Designing an antibody against an L7Ae-like protein

The target is the ribosomal protein L7Ae-like RNA K-turn-binding protein from Bacillota: MNNKIYSMIGIANKGGKVAIGYDVTCLNIEKNKSVLVLIAADASEKTKKNILYVCDKFNCKHIEYGEKELLGKFLGRKMVSVLSVNDENIASYLLNNL

The starting antibody Fv, numbered sequentially along each chain: VH: QVQLQESGPGLVEPSGTLSLTCAVSGGSNTDSVRWTWVRQTPGTGLEWIGEIFPNGSTNYNPSLKSRVTISVDKSKNQFSLKLSSVIAADTAAYYCARLDLAEDFGYYWGQGTLVTVSS VL: DIQMTQSPSSLSASVGDRVSITCRASQNIGDLLNWYQQKPGKAPKLLINAGDTLQSGVPSRVSGSGSGTDFTLTISSLQSEDFATYYCQQLFSLPYTFGQGTKVEIK

Predicted starting complex, target first:
């Protein structure tokens, strides 16, 4: 069950539907490109506070899910704390499989 | 039980505008719902035309984007398709459909209506 | 656009036969693939969503499998009501393309 979410994030990233990292996620939120922001459950409190402020300001949907090392593994990175999902079907798939 | 019913002229002249309406009854109209047009011909098979969200946002097939407009009228519980500058290749069965990704991740289809482009 | 290629384009079979239809995507679509059945003069009917999830009211002889690029629809013991055309559709990337169809005919 858990692997469906991590696997789809990896596939979506290869399909160009995900933006990885704090700075690019904020940019995509501000440009109204972000459909869903995913925040690692073990991200630092500073990271969570800052990204949630931007999400609230721009009325961008967000969830906390997963661990930054596991997100990193499926995305070809050491760790990923924040990412933006820029596709409606992918966002809905992730939400339906929580 | 959502019900979808297409209506509109079955014959359109070349270079004219194909105009169809889909009347929706039943079902919920949540933010996850998408109202969709698909067409079918023996030559091109099933072709996704485009979709509209309840908030008015649209996505169109790039092959048709310059000629297609989908709109929604919430007060009448209807959505519509306009396809401009039609040619014989636009002759097809046109289906409206509902997609709710929060439910079954698939289309519920109307009955379809044949539109012929001919002089 | 993601190309969806079905195989075969048509097949002839008898009641009781096991039939399989394949659908290949030109890129990885995860499991975002639906299967539809269409009878003449009727709209397509959803059979399988997300590669393998059987819709309510669809008989258990119908099954779906696969993920990534290769998907299969199987009817384990063909019945008279199964003679129809079958389509796959990807919902991974716009435009949400369909396969060209597989017509299943009585032998």
């Amino acid at each position: 069950m858990n692997n469906k979410i991590y696997s789809m994030i990896g596939i979506a990233n290869k399909g160009g539907k995900v933006a990885i990292g704090y700075d690019v996620t904020c940019l995509n939120i501000e440009k109204n490109k972000s459909v869903l922001v995913l925040i690692a459950a073990d991200a630092s409190e500073k990271t969570k506070k800052n990204i949630l402020y931007v999400c609230d300001k721009f009325n961008c949907k967000h969830i906390e899910y997963g661990e930054k090392e596991l997100l990193g593994k499926f995305l070809g990175r050491k760790m990923v704390s924040v990412l933006s999902v820029n596709d409606e079907n992918i966002a809905s798939y992730l939400l339906n499989n929580l | 039980q959502v019900q979808l019913q297409e209506s509109g002229p079955g014959l359109v002249e070349p270079s004219g505008t194909l105009s169809l309406t889909c009347a929706v009854s039943g079902g919920s109209n949540t933010d996850s719902v998408r109202w969709t047009w698909v067409r079918q011909t023996p030559g091109t098979g099933l072709e996704w035309i485009g979709e509209i969200f309840p908030n008015g946002s649209t996505n169109y097939n790039p092959s048709l984007k310059s000629r297609v407009t989908i709109s929604v009228d919430k007060s009448k519980n209807q959505f519509s398709l306009k396809l401009s500058s039609v040619i014989a290749a636009d002759t097809a069965a046109y289906y409206c459909a509902r997609l709710d990704l929060a439910e079954d991740f698939g289309y519920y289809w109307g009955q379809g209506t044949l539109v012929t482009v001919s002089s | 656009d993601i190309q969806m290629t079905q195989s075969p384009s048509s097949l002839s079979a008898s009641v009781g036969d096991r039939v399989s239809i394949t659908c290949r995507a030109s890129q990885n679509i995860g499991d975002l693939l639906n299967w539809y059945q269409q009878k003449p003069g009727k709209a397509p009917k959803l059979l399988i969503n997300a590669g393998d999830t059987l819709q309510s009211g669809v008989p258990s002889r119908v099954s779906g499998s696969g993920s990534g690029t290769d998907f299969t629809l199987t009817i384990s013991s063909l019945q008279s009501e199964d003679f129809a055309t079958y389509y796959c559709q990807q919902l991974f990337s716009l435009p949400y393309t369909f396969g060209q169809g597989t017509k299943v005919e009585i032998k």

All structures and binding effects described here are predicted by computation, not measured in a laboratory.

What happens with VH R34K, VH D104N and VL D31E together? The design ranks higher and becomes the baseline. VH Lys34 keeps the arginine's hydrogen bond to the target's Asn89. VL Glu31, in CDR-L1, keeps the salt bridge to target Lys4 and the hydrogen bond and packing with Tyr93. VH Asn104 brushes target Ser92 and Asn96, where the aspartate had no steady contact. VL Leu32 also gains packing against target Asn89 and Ile90, so the fit may be snugger, though no single change can be credited.

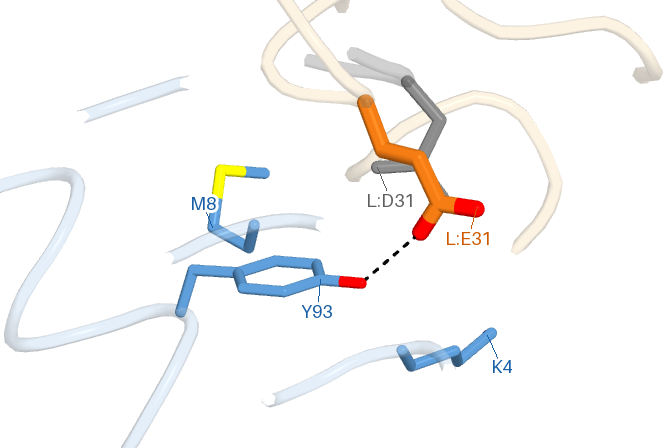
VL D31E beside target Lys4, Met8 and Tyr93, with the old side chain gray, the new one orange and target residues blue. Only one of the repeated predictions is pictured each time, with dashes for its possible hydrogen bonds; some don't hold up in repeat predictions, and the text doesn't count them.

How do VH F105L and VL L32P fare? They rank far lower, with no reliable binding pose. In the baseline, VH Phe105 in CDR-H3 rests on target Asn89 and Tyr93, while VL Leu32 touches both of those plus Met8 and Ile90. Proline has less reach and constrains the backbone, which could disturb CDR-L1.

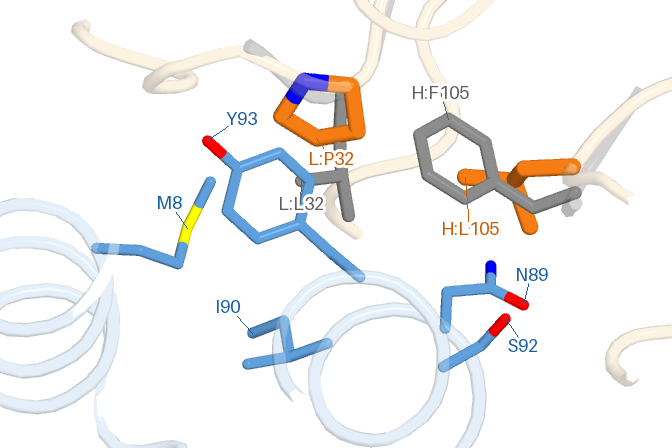
VL L32P and VH F105L, laid onto the baseline pose, with target Met8, Asn89, Ile90, Ser92 and Tyr93.

Is there room for VL G30T and S93Y? This step ranks far lower. VL Thr30 packs against target Met8 and Ile11, which the glycine only grazed, but its neighbor Glu31 loses its bonds to target Lys4 and Tyr93. In CDR-L3, the new tyrosine gives up the serine's hydrogen bond to target Lys17. The added packing apparently cannot repay these polar losses.

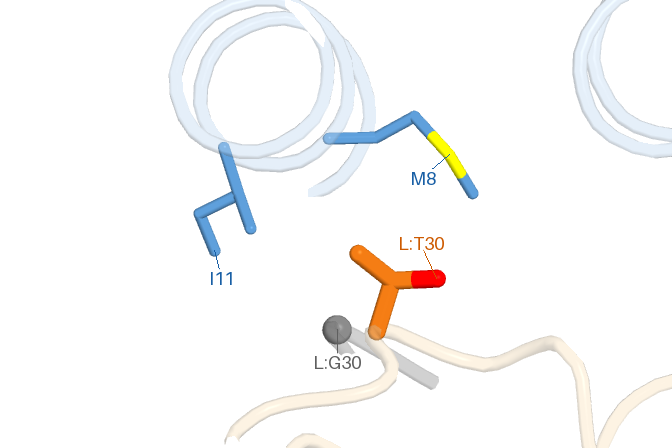
VL G30T with target Met8 and Ile11.

What about VL E31W, L91G and Y96T? The result ranks far lower, and the model cannot place it confidently. VL Leu91 had bonded to target Asn89 through its backbone, and VL Tyr96 bonded to the same residue. Glycine may loosen that backbone, threonine may be too short, and tryptophan cannot form the salt bridge to target Lys4. Any of these could contribute.

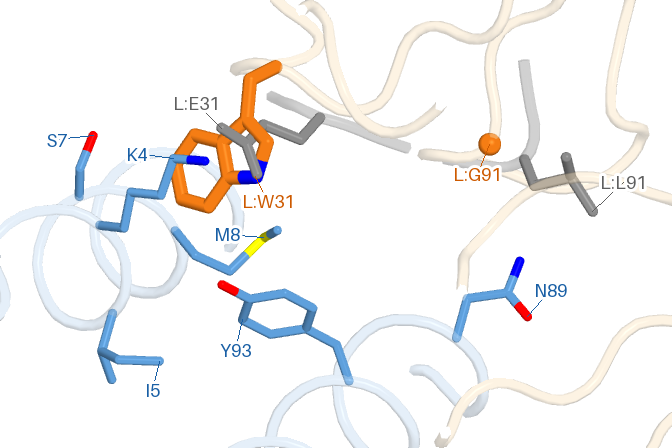
VL E31W and L91G with target Lys4, Ile5, Ser7, Met8, Asn89 and Tyr93.

Where do VL L32A and A50F leave the design? It ranks far lower, without a dependable pose. Alanine removes most of the side chain that lay against target Met8, Asn89, Ile90 and Tyr93. VL Ala50, in CDR-L2, already touched target Tyr93, so a ring there may crowd it.

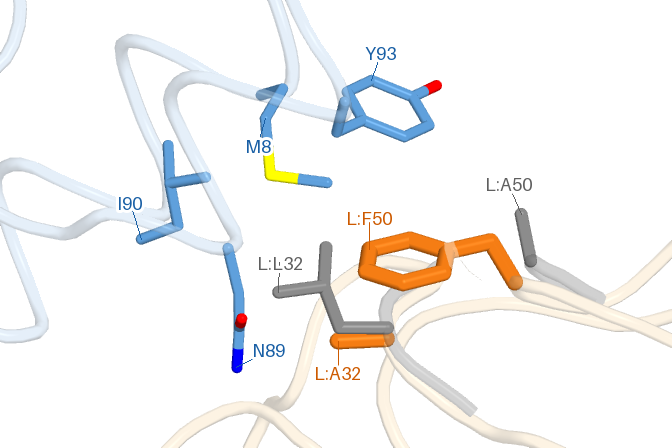
VL L32A and A50F, laid onto the baseline pose, with target Met8, Asn89, Ile90 and Tyr93.

What if VH N104D and VL E31D restore both aspartates? The design ranks lower. VL Asp31 makes the same kinds of contact with target Lys4 and Tyr93, but VH Asp104 loses the light touch on Ser92 and Asn96. Packing also disappears between VL Leu32 and target Asn89 and Ile90, and between VL Ala50 and target Tyr93. Since VH Lys34 stays, at least one of the other two changes from the first step appears useful.

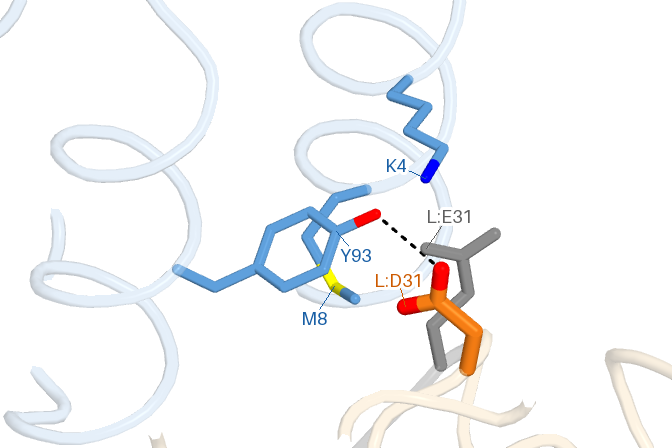
VL E31D with target Lys4, Met8 and Tyr93.

Does the interface accept VH F53Y with A102L? The pair ranks far lower and yields no trustworthy pose. VH Phe53, in CDR-H2, had packed on target Glu88, and VH Ala102 only skimmed target Asn96. Both changes add bulk, but the contacts do not reveal which causes trouble.

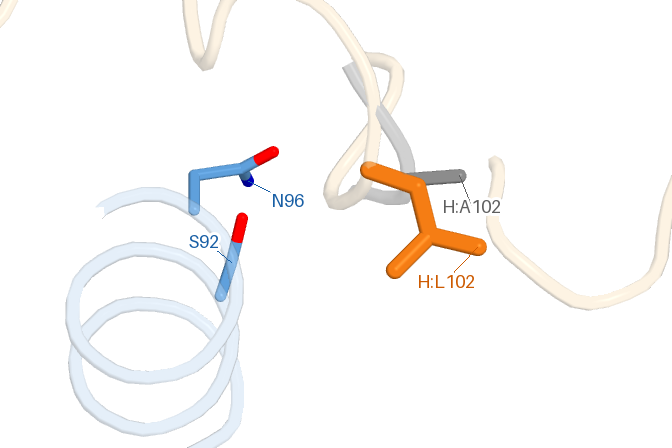
VH A102L, laid onto the baseline pose, with target Ser92 and Asn96.

What do the positive charges of VH L101K and VL L91R bring? They rank far lower, and the binder shifts. VH Leu101 had packed on target Glu88 and Ser92, with a backbone bond to Ser92, whereas the lysine merely grazes target Asn59. VL Arg91 trades the backbone bond to target Asn89 for packing there and a salt bridge to Glu88. VH Lys34 also leaves Asn89 for Glu88, while VH Glu51 comes close to that like charge. New salt bridges seem a poor exchange for the original arrangement.

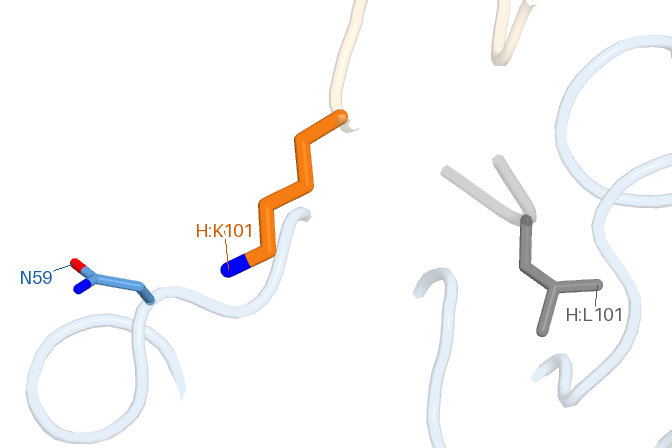
VH L101K with target Asn59, the old binder laid onto the new pose.

How about phenylalanines, through VH L101F and VL E31F? This design ranks higher and is the new baseline. VL Phe31 gives up the salt bridge and hydrogen bond but packs against target Lys4, Met8 and Tyr93, whose carbon-rich side chains plausibly suit a ring. VH Phe101 keeps the packing on target Glu88 and the backbone bond to Ser92, though not the packing on Ser92. VH Lys34 switches from target Asn89 to a salt bridge with Glu88, and VH Glu51 again nears that acid. The salt bridge at VL position 31 is evidently dispensable.

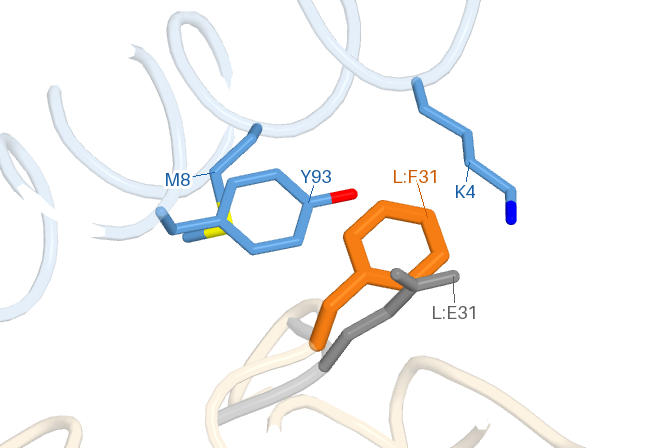
VL E31F with target Lys4, Met8 and Tyr93.

What follows from VH F53L and VL L32F? The variant ranks far lower, with no convincing pose. It removes the VH ring lying on target Glu88 and puts a larger side chain where VL Leu32 fitted among target Met8, Asn89, Ile90 and Tyr93. That space may be too tight for phenylalanine.

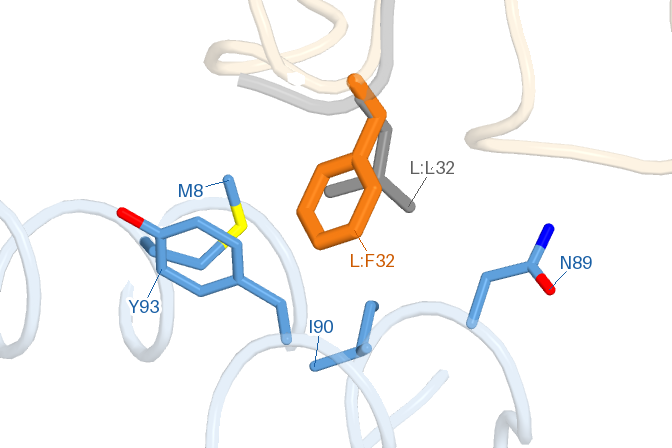
VL L32F with target Met8, Asn89, Ile90 and Tyr93.

And if VL L32F comes with VH T30D and F53Y? Again the design ranks far lower and cannot be placed reliably. VH Thr30 had no steady target contact to lose. VL Phe32 and VH Tyr53, the latter replacing the ring on target Glu88, have each appeared in an earlier low-ranking design. Both are suspect, but neither is tested alone.

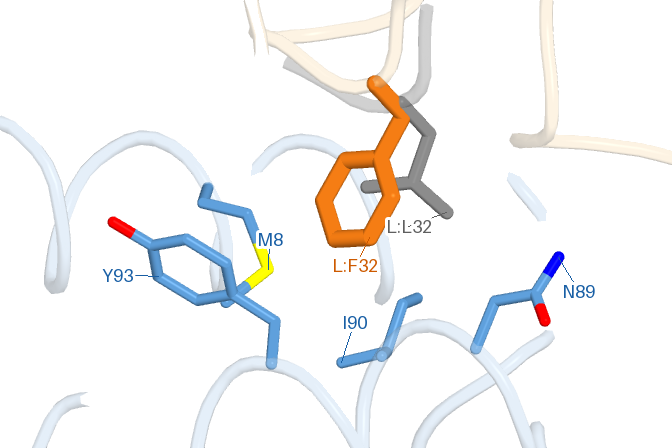
VL L32F amid target Met8, Asn89, Ile90 and Tyr93.

What is the effect of VH L99H and VL F92I? The step ranks far lower. VH His99, like the leucine, hardly reaches target Asn89. VL Phe92 had spread across target Met8, Ile11, Ala12, Gly15 and Ile90, while isoleucine keeps only the Ile90 packing and the backbone bond to Lys17. Uncovering this nonpolar patch is the likelier cause.

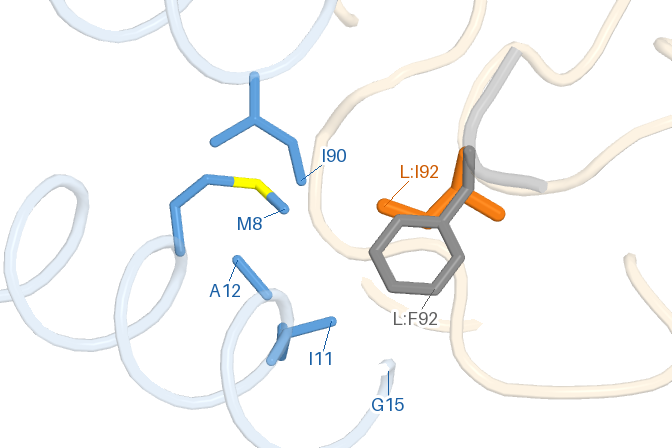
VL F92I with target Met8, Ile11, Ala12, Gly15 and Ile90.

How does CDR-H3 respond to VH F101R, E103Q and F105Y? The combination ranks far lower. VH Arg101 forms a salt bridge with target Glu88 but loses the backbone bond to Ser92, and VH Lys34 loses its own bridge to Glu88. VH Gln103 lacks the glutamate's backbone bond to target Asn96, and VH Tyr105 packs on target Ser92 and Tyr93 instead of Asn89 and Tyr93. The loop's lost backbone bonds may matter more than the added charge.

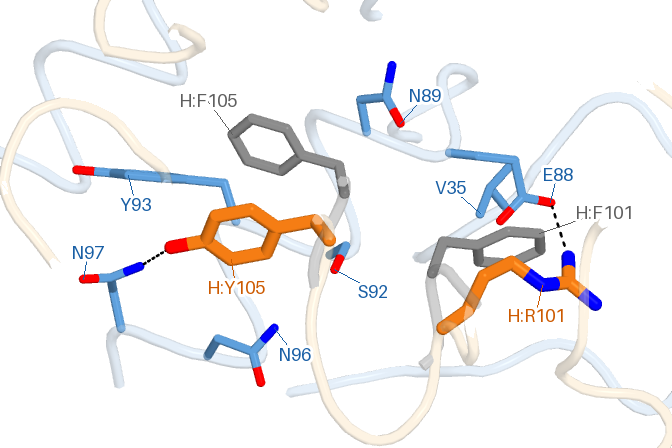
VH F105Y and F101R with target Val35, Glu88, Asn89, Ser92, Tyr93, Asn96 and Asn97.

What do leucines do in that loop, as VH F101L and F105L? They rank higher, giving a new baseline. VH Leu101 regains packing on target Ser92 and bonds through its backbone to both Ser92 and Asn96. VH Leu105 keeps target Asn89 and trades Tyr93 for Ser92. VH Lys34 returns to target Asn89, VH Glu51 no longer crowds Glu88, and VL Ser93 bonds to target Lys17 again. Smaller side chains may let the loop settle against the helix. In hindsight, this points to VL Pro32 as the problem in the second step, and VL Phe31 as the gain in the ninth, although the backgrounds differ.

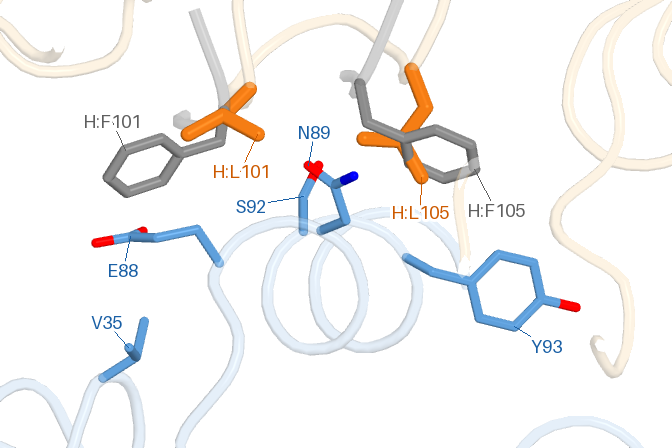
VH F101L and F105L with target Val35, Glu88, Asn89, Ser92 and Tyr93.

What comes of VH L105Y with VL F31E and Y96W? The design ranks far lower, with no credible pose. The changes replace the VH leucine on target Asn89 and Ser92, the VL ring on target Lys4, Met8 and Tyr93, and the VL tyrosine bonded to target Asn89. VL Glu31 and VH Tyr105 each allowed a pose before, so suspicion falls on the tryptophan, or on the combination.

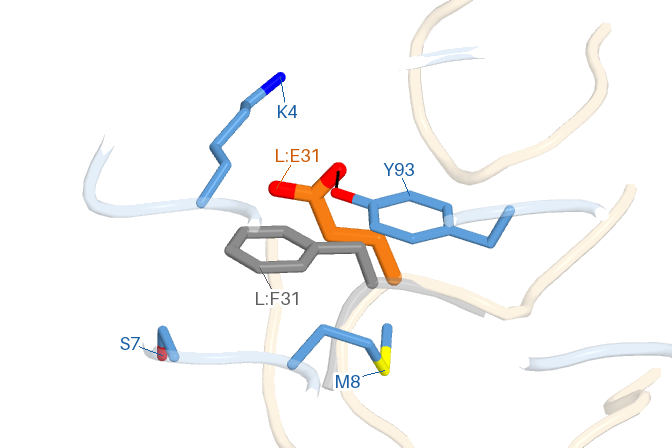
VL F31E with target Lys4, Ser7, Met8 and Tyr93.

The best design comes from the fourteenth step and carries VH R34K, D104N and F105L with VL D31F. It ranks far higher than the start, and its predicted interface is confident.

Its sequence is: VH: QVQLQESGPGLVEPSGTLSLTCAVSGGSNTDSVKWTWVRQTPGTGLEWIGEIFPNGSTNYNPSLKSRVTISVDKSKNQFSLKLSSVIAADTAAYYCARLDLAENLGYYWGQGTLVTVSS VL: DIQMTQSPSSLSASVGDRVSITCRASQNIGFLLNWYQQKPGKAPKLLINAGDTLQSGVPSRVSGSGSGTDFTLTISSLQSEDFATYYCQQLFSLPYTFGQGTKVEIK

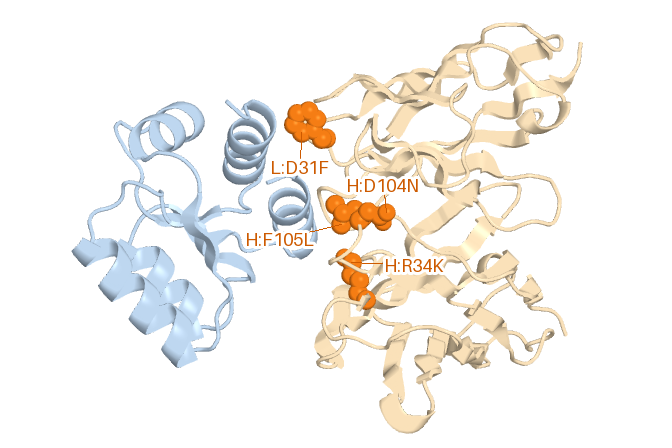
The final complex, with the target pale blue, the binder pale orange and side chains that differ from the start as orange spheres.

The predictions favor a binder that covers the target's nonpolar helical surface with VL. That means phenylalanine at VL 31 against Lys4, Met8 and Tyr93, leucine at VL 32 against Met8 and Tyr93, and phenylalanine at VL 92 across the patch around Ile11 and Ile90. They also favor hydrogen bonds to target Asn89 from VH Lys34, VL Tyr96 and the VL Leu91 backbone, and to target Lys17 from VL Ser93. VL Asp52 supplies a salt bridge to target Lys4. On VH, the preferred arrangement has Phe53 on target Glu88 and leucines at 101 and 105 beside Ser92, with backbone bonds from Leu101 to Ser92 and Asn96.

The predictions argue against positive charge at VH 101, extra bulk at VL 30, 50 and 93, and the replacements tried for VL Leu32, Leu91, Phe92 and Tyr96 or VH Phe53. Because every step combines changes, these preferences are inferences about individual positions.